# Changing a minibinder against a response regulator receiver domain

A tyrosine sits just after a proline in a loop of the target, a response regulator receiver domain protein from Actinomycetota. Beside it runs a helix with a greasy face and acidic residues toward either end. The binder has 86 residues. All structures and binding changes here are computed predictions, not laboratory measurements.

Target sequence: MSTKYRVLIVDDEPDVLLSLRVILEAAGFEPSLAADGETALRRIDEQPLDVVLLDIMMPVLDGWFVLAELQGRAVRPQVIVCSAKTADADRERALNLGAAAYVTKPYSPDDLIAKIHTVLAQGQAHVTV

Starting binder: DERRRRVARRMTRLYFAYERRFRRFRDDDDDDDDDDDDDDDDYSSLYFRLTFLDFALKIIIENDGRLPDDYLDDFEPVLDRYEALL

Predicted structure:
Amino acid sequence: MSTKYRVLIVDDEPDVLLSLRVILEAAGFEPSLAADGETALRRIDEQPLDVVLLDIMMPVLDGWFVLAELQGRAVRPQVIVCSAKTADADRERALNLGAAAYVTKPYSPDDLIAKIHTVLAQGQAHVTV
Amino acid sequence: DERRRRVARRMTRLYFAYERRFRRFRDDDDDDDDDDDDDDDDYSSLYFRLTFLDFALKIIIENDGRLPDDYLDDFEPVLDRYEALL
Repeated sequence: MSTKYRVLIVDDEPDVLLSLRVILEAAGFEPSLAADGETALRRIDEQPLDVVLLDIMMPVLDGWFVLAELQGRAVRPQVIVCSAKTADADRERALNLGAAAYVTKPYSPDDLIAKIHTVLAQGQAHVTV
Repeated sequence: DERRRRVARRMTRLYFAYERRFRRFRDDDDDDDDDDDDDDDDYSSLYFRLTFLDFALKIIIENDGRLPDDYLDDFEPVLDRYEALL
């Protein structure tokens, strides 16, 4: 069965959403978009998703809230946190809340695509181990 | 076709325009103390836009110098925004 991995892009900046959608479509993924944390959680509940690219620094409901809400769920997508914060404590917080990876800004499209593949491959390896 | 070639040339021109802005920002030799009034020059944003353009050019290379038609409609709005942000 040849299906594209489904990736939800969560970021409050329209420019980033538009650019990342194009990047992920070109890389062979099936992207969907959420401009805020509430929309992100709704999309996660409404459809199967393989990966969520989660920007932490969003107004109102930030990425920390979204990540924490996902932690109690039996079936959840792999979350890659994107943040300008470089402190070890922020990375540890993301991982403790169940993030599969933490990507610091600045990043390139190639870096992001590679991280997504790593997270997906690690998920496959964990299943077989 | 001619549209694919125009878009590829536009990507290339935008790439060098952003590369020039990114190089100025990275060099940190800005002796202008008046804080440029266009504060859209965020290092992370310039880096992302520059590398997005590089990513798009790689797609052209992988497709024998032609951007696929379905990417033209997706990429042109991004190029419009990137050009407006210069």

At the start, the binder's second helix lays Y47 on the target's P106–S108 loop, while F48, F52 and F55 cover the greasy face around target I23. The third helix follows the target helix from D15 to E25. Each mutant is built on the incumbent, the best design so far, and compared with it.

## Y47L and Y82F

All told, the Y47L/Y82F mutant is predicted to bind far more weakly. In the incumbent, Y47 rests on target P106, Y107 and S108, and Y82 hydrogen-bonds to target S19. Phenylalanine lacks the hydroxyl for that bond, but the mutant cannot be placed reliably, so its contacts are unknown. Both changes are dropped.

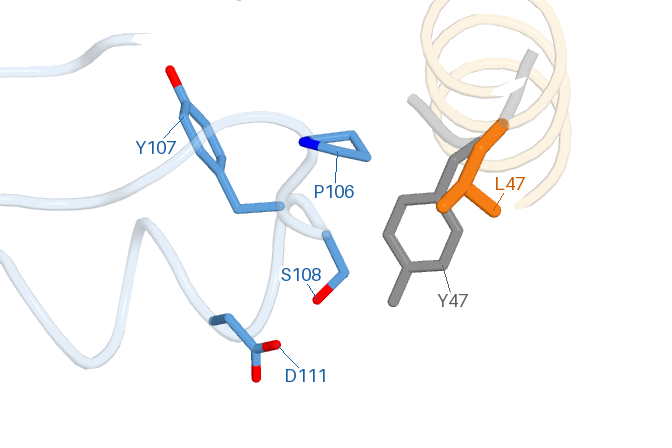
Y47L beside target P106, Y107, S108 and D111, with the old side chain gray, the new one orange and target residues blue. These views use one predicted model apiece and draw its polar contacts as dashes; the text follows the consensus of the predictions, so the two can differ.

## Y47L

Should Y47L alone be adopted, the target is expected to be held more weakly, so it is set aside. The placement is again uncertain; branched leucine may fit the loop less well than a flat ring. The milder loss suggests that Y82F adds damage of its own in the pair.

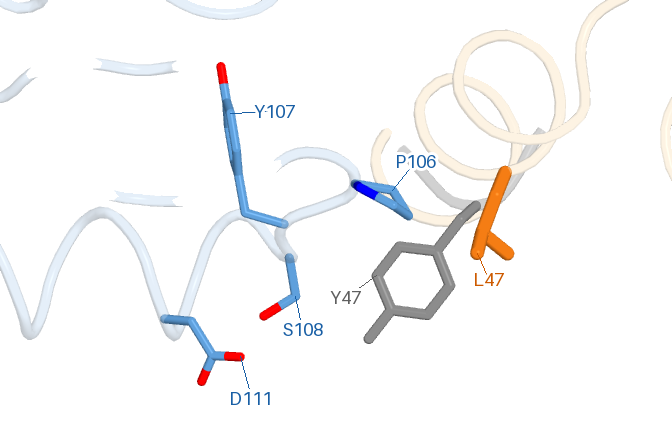
Y47L with target P106, Y107, S108 and D111.

## F75G and L85F

F75G with L85F renders the binder much less potent in the prediction. In the third helix, F75 lies against target V22 and L85 grazes target D15. No dependable binding arrangement emerges. Glycine removes the side chain and tends to loosen helices, a plausible cause, though L85F may share the blame. Neither is kept.

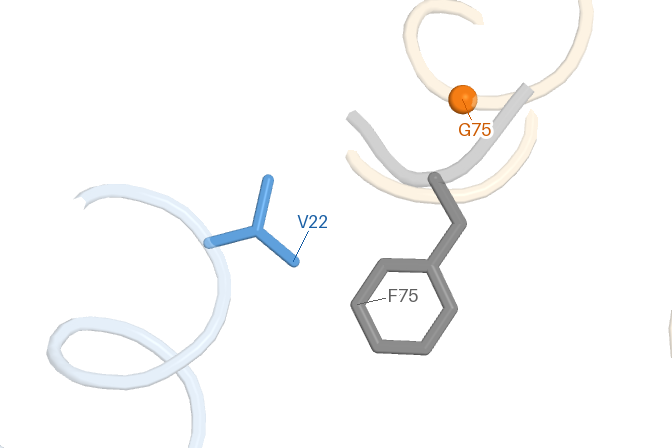
F75G near target V22, with the mutant overlaid on the earlier design's pose.

## F55W

In the modelling, F55W appears to boost binding, and it becomes the incumbent. Tryptophan keeps the phenylalanine's contacts with target I23, A26 and P109 and trades I113 for V22. Its broader ring probably covers this nonpolar patch better. Elsewhere, binder L85 settles against target D15, and Y47 leaves target S108.

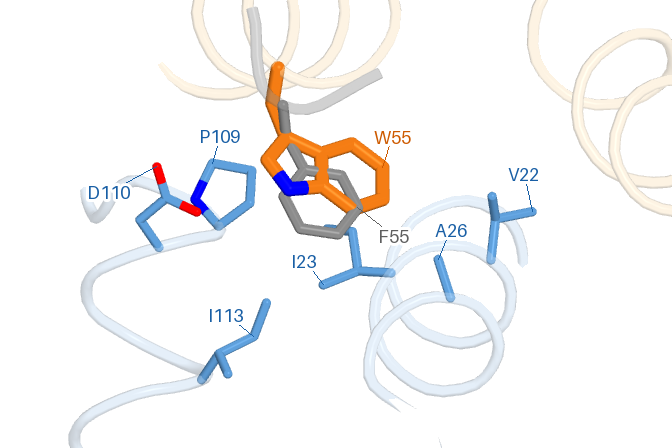
F55W among target V22, I23, A26, P109, D110 and I113.

## Y47I and R81Y

Overall, the Y47I/R81Y mutant is predicted to bind more weakly and is discarded. Isoleucine keeps target P106 but loses Y107. In the third helix, Y81 extends from target D15 to P14 and L18, while binder F48 gains V16 and L85 loses D15. The added contacts bring no net benefit, and either change could be responsible.

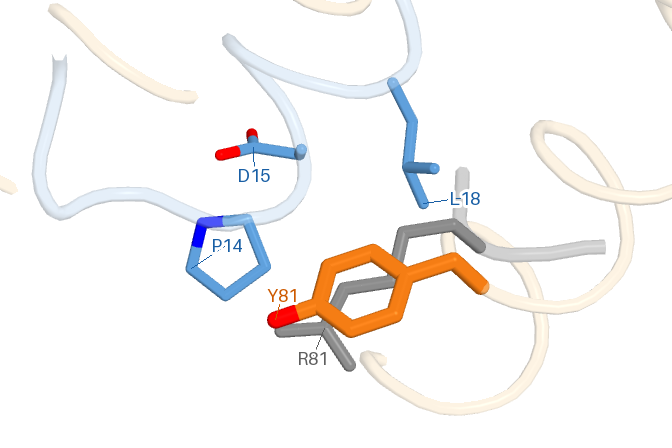
R81Y with target P14, D15 and L18.

## T51N and R81V

With T51N and R81V adopted, the target is expected to be held more tightly, and both are carried forward. T51 rests on target S108, whereas N51 only brushes Y107, S108 and P109. V81 stays against target D15, as the arginine does. Binder F48 gains V16 and Y47 loses Y107. An amide may suit the loop's polar backbone, but the contacts do not clearly explain the gain or assign it to either change.

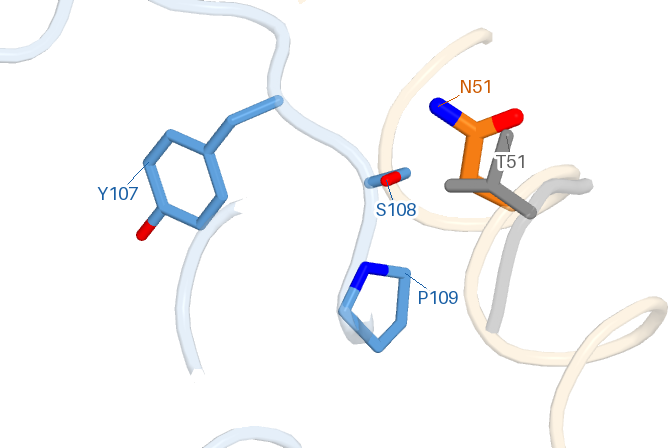
T51N beside target Y107, S108 and P109.

## F48L and F52W

F48L with F52W leaves the binder less potent by prediction, and the incumbent stands. F48 spans target V16, S19, L20 and Y107; leucine retains only V16. W52 keeps S19, V22 and I23 and adds a hydrogen bond to the S19 backbone. Binder S44, S45 and D74 gain target K105, E13 and V22 respectively, while V78 loses S19. A smaller residue beside a larger one may disturb the central fit.

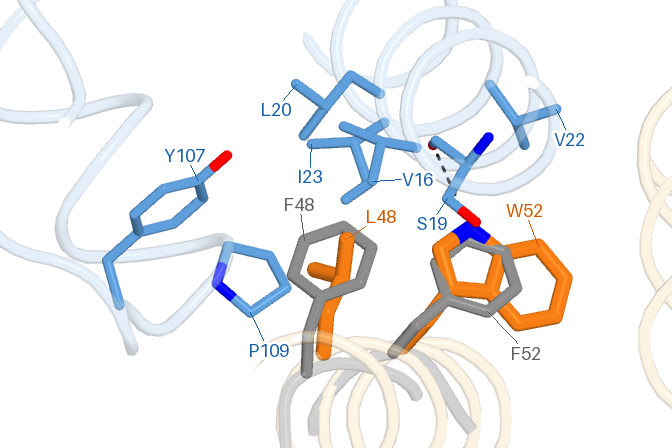
F48L and F52W with target V16, S19, L20, V22, I23, Y107 and P109.

## F48I and F52E

By computation, F48I with F52E appears to compromise binding severely, and both are rejected. The mutant has no trustworthy placement. Both central rings are gone, and glutamate would bring a charge against nonpolar target V22 and I23. Burying it is probably costly, although the isoleucine's share is unknown.

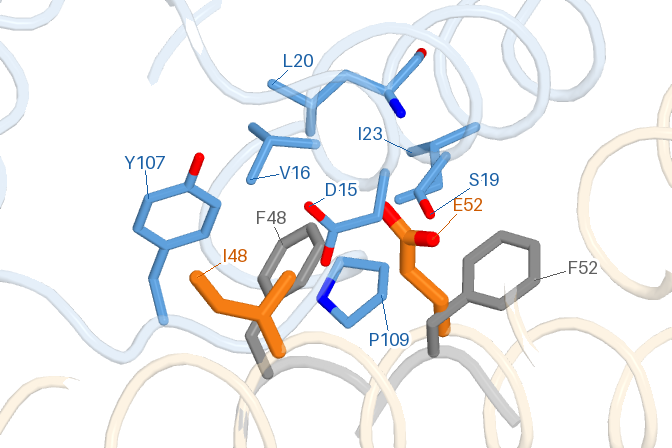
F48I and F52E overlaid on the earlier design's pose, with target D15, V16, S19, L20, I23, Y107 and P109.

## Y43W and D70R

On balance, the Y43W/D70R mutant is predicted to bind about as well as the incumbent, which stays. Y43 has no consistent target contact by now, and tryptophan reaches target P106. Position 70, in a binder loop, stays clear of the target with either charge. An extra touch at the rim seems to count for little.

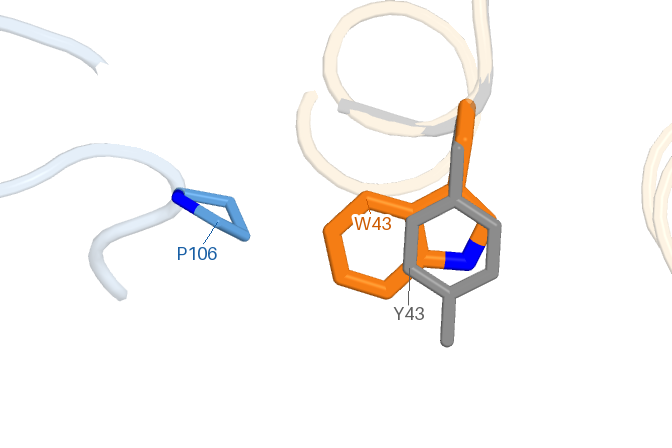
Y43W beside target P106.

## Y82R

Should Y82R be adopted, the modelled hold on the target becomes far weaker, so tyrosine remains. Arginine keeps the contact with target D15 and the hydrogen bond to S19, and even adds a salt bridge to D15. Binder V78 loses S19. These contacts hardly explain so large a fall; perhaps the rigid ring seats the third helix in a way a flexible, charged chain cannot.

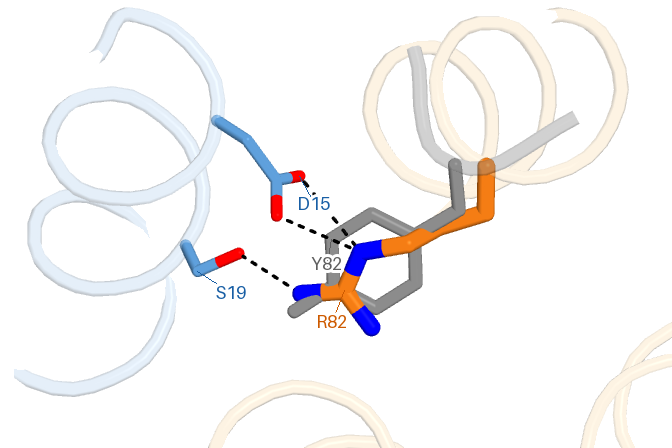
Y82R with target D15 and S19.

## S44Y and Y71F

S44Y with Y71F makes the binder neither more nor less potent in the prediction, and neither is retained. S44 skims target K105 and P106, while Y44 lies on P106. Position 71 meets target A26 with either ring, which suggests its hydroxyl contributes little there.

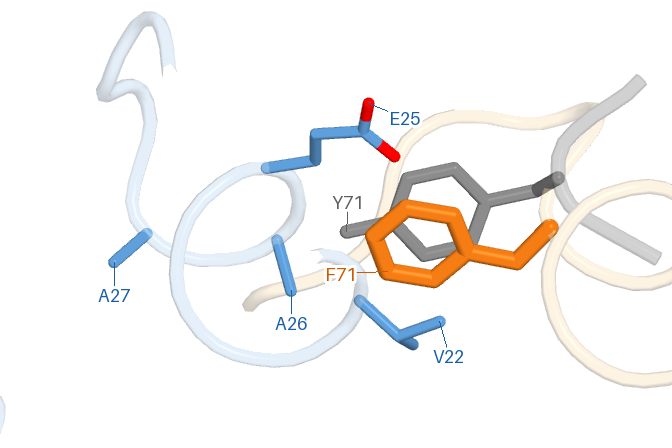
Y71F near target V22, E25, A26 and A27.

## F52R and K58R

In the modelling, F52R with K58R appears to compromise binding heavily, and the pair is dropped. No reliable arrangement is found. K58 has no regular target contact, and arginine preserves its charge, so suspicion falls on position 52. As with glutamate, a charge probably suits target V22 and I23 poorly, though neither substitution is tested alone.

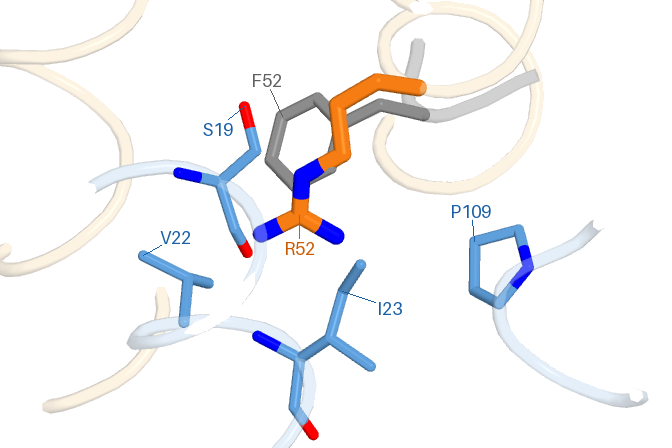
F52R overlaid on the earlier design's pose, with target S19, V22, I23 and P109.

## Y47H and Y82W

All told, the Y47H/Y82W mutant is predicted to bind far more weakly and goes no further. Histidine keeps target P106. Tryptophan touches target D15 and S19, but its hydrogen bond goes to D15 instead of S19. Binder V81 and L85 both lose D15, and F48 loses V16. The bulkier ring may displace the end of the third helix, though H47 cannot be cleared.

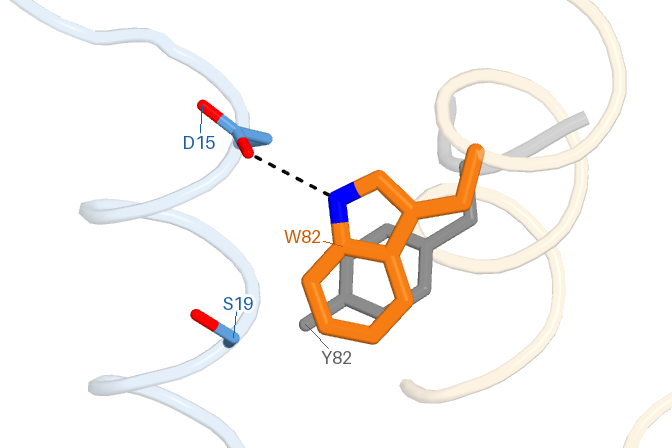
Y82W with target D15 and S19.

## Y47Q and D74R

If Y47Q and D74R are adopted, the target is expected to be held more tightly, and this mutant takes over as incumbent. Glutamine maintains the contact with target P106, so a ring is not required there. D74 places a negative charge near target E25, whereas R74 lies along E25 and forms a salt bridge. Turning repulsion into attraction is the likelier source of the gain, but it is not isolated.

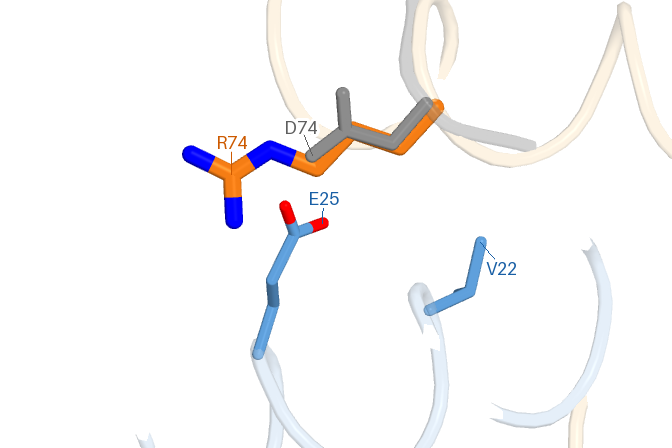
D74R near target V22 and E25.

## F48L and W55F

F48L with W55F renders the binder less potent by prediction, and both are discarded. L48 leaves target V16, S19 and L20 for K105 and P106, keeping Y107. F55 keeps I23 and P109 but exchanges V22 and A26 for D110 and I113. Binder F52 shifts from V22 toward V16, L20 and Y107, where F48 normally sits. The loss fits the earlier benefit of W55, although leucine may contribute.

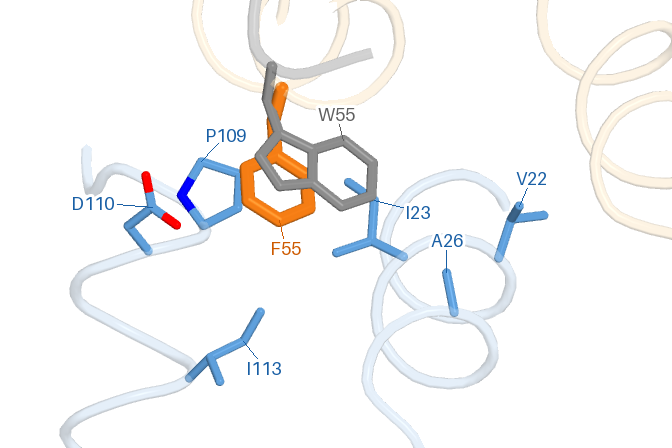
W55F among target V22, I23, A26, P109, D110 and I113.

## F75L

By computation, F75L appears to boost binding, and it joins the incumbent. Leucine only grazes target V22, but binder Y71 moves from A26 onto V22, and W55 gains a hydrogen bond to target D110. Binder R74 also nears the like-charged target R21. A smaller side chain that still favors a helix, unlike glycine, may let its neighbors settle better.

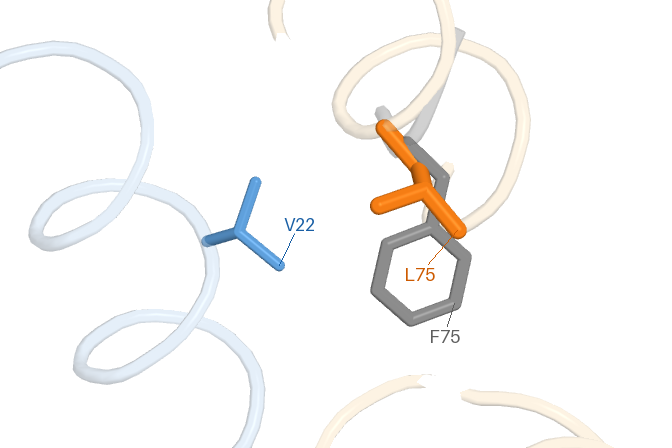
F75L beside target V22.

## F48Q

Overall, the F48Q mutant is predicted to bind no differently, and phenylalanine stays. Glutamine gives up target V16, S19 and L20, lies against P106 and Y107, and hydrogen-bonds to the Y107 backbone. Binder Y82 loses its bond to S19. The new polar contact may offset these losses, something leucine and isoleucine side chains cannot offer.

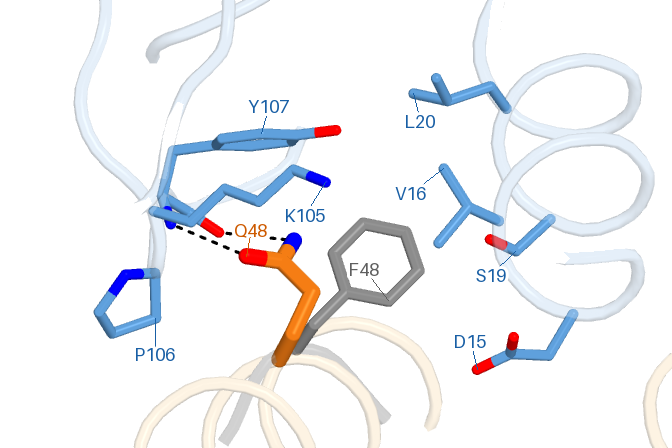
F48Q with target D15, V16, S19, L20, K105, P106 and Y107.

## The final design

The best design carries Y47Q, T51N, F55W, D74R, F75L and R81V. It is predicted to bind far better than the start, with a confidently modelled interface. In that model, binder N51 hydrogen-bonds to the backbone of target Y107, and R49 forms a salt bridge with target D15.

Final binder: DERRRRVARRMTRLYFAYERRFRRFRDDDDDDDDDDDDDDDDYSSLQFRLNFLDWALKIIIENDGRLPDDYLDRLEPVLDVYEALL

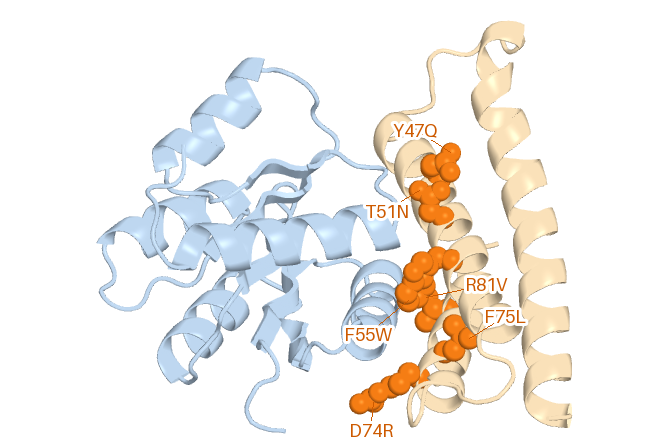
The final complex, with the target pale blue, the binder pale orange and side chains that differ from the start as orange spheres.

## What this target wants

The predictions favor an aromatic center on the binder's second helix: F52 over target S19, V22 and I23, and W55 spanning V22, I23, A26 and P109 while bonding to D110. Position 48 works as phenylalanine against target V16, L20 and Y107, or as glutamine reaching the loop backbone. The amides Q47 and N51 are compatible with that loop, though each arrives with a partner change.

On the third helix, the predictions favor tyrosine at 82 facing target D15 and S19, leucine at 75 near V22, and arginine at 74 opposite E25. Binder V78, V81 and L85 line the target helix with modest nonpolar side chains.

Avoid replacing Y82, even with a residue that offers a salt bridge, and avoid leucine at 47. Paired changes also caution against charge at 52, glycine at 75, isoleucine at 47, and leucine or isoleucine at 48. Larger rings at rim positions 43 and 44 add contact with target P106 but bring no predicted gain.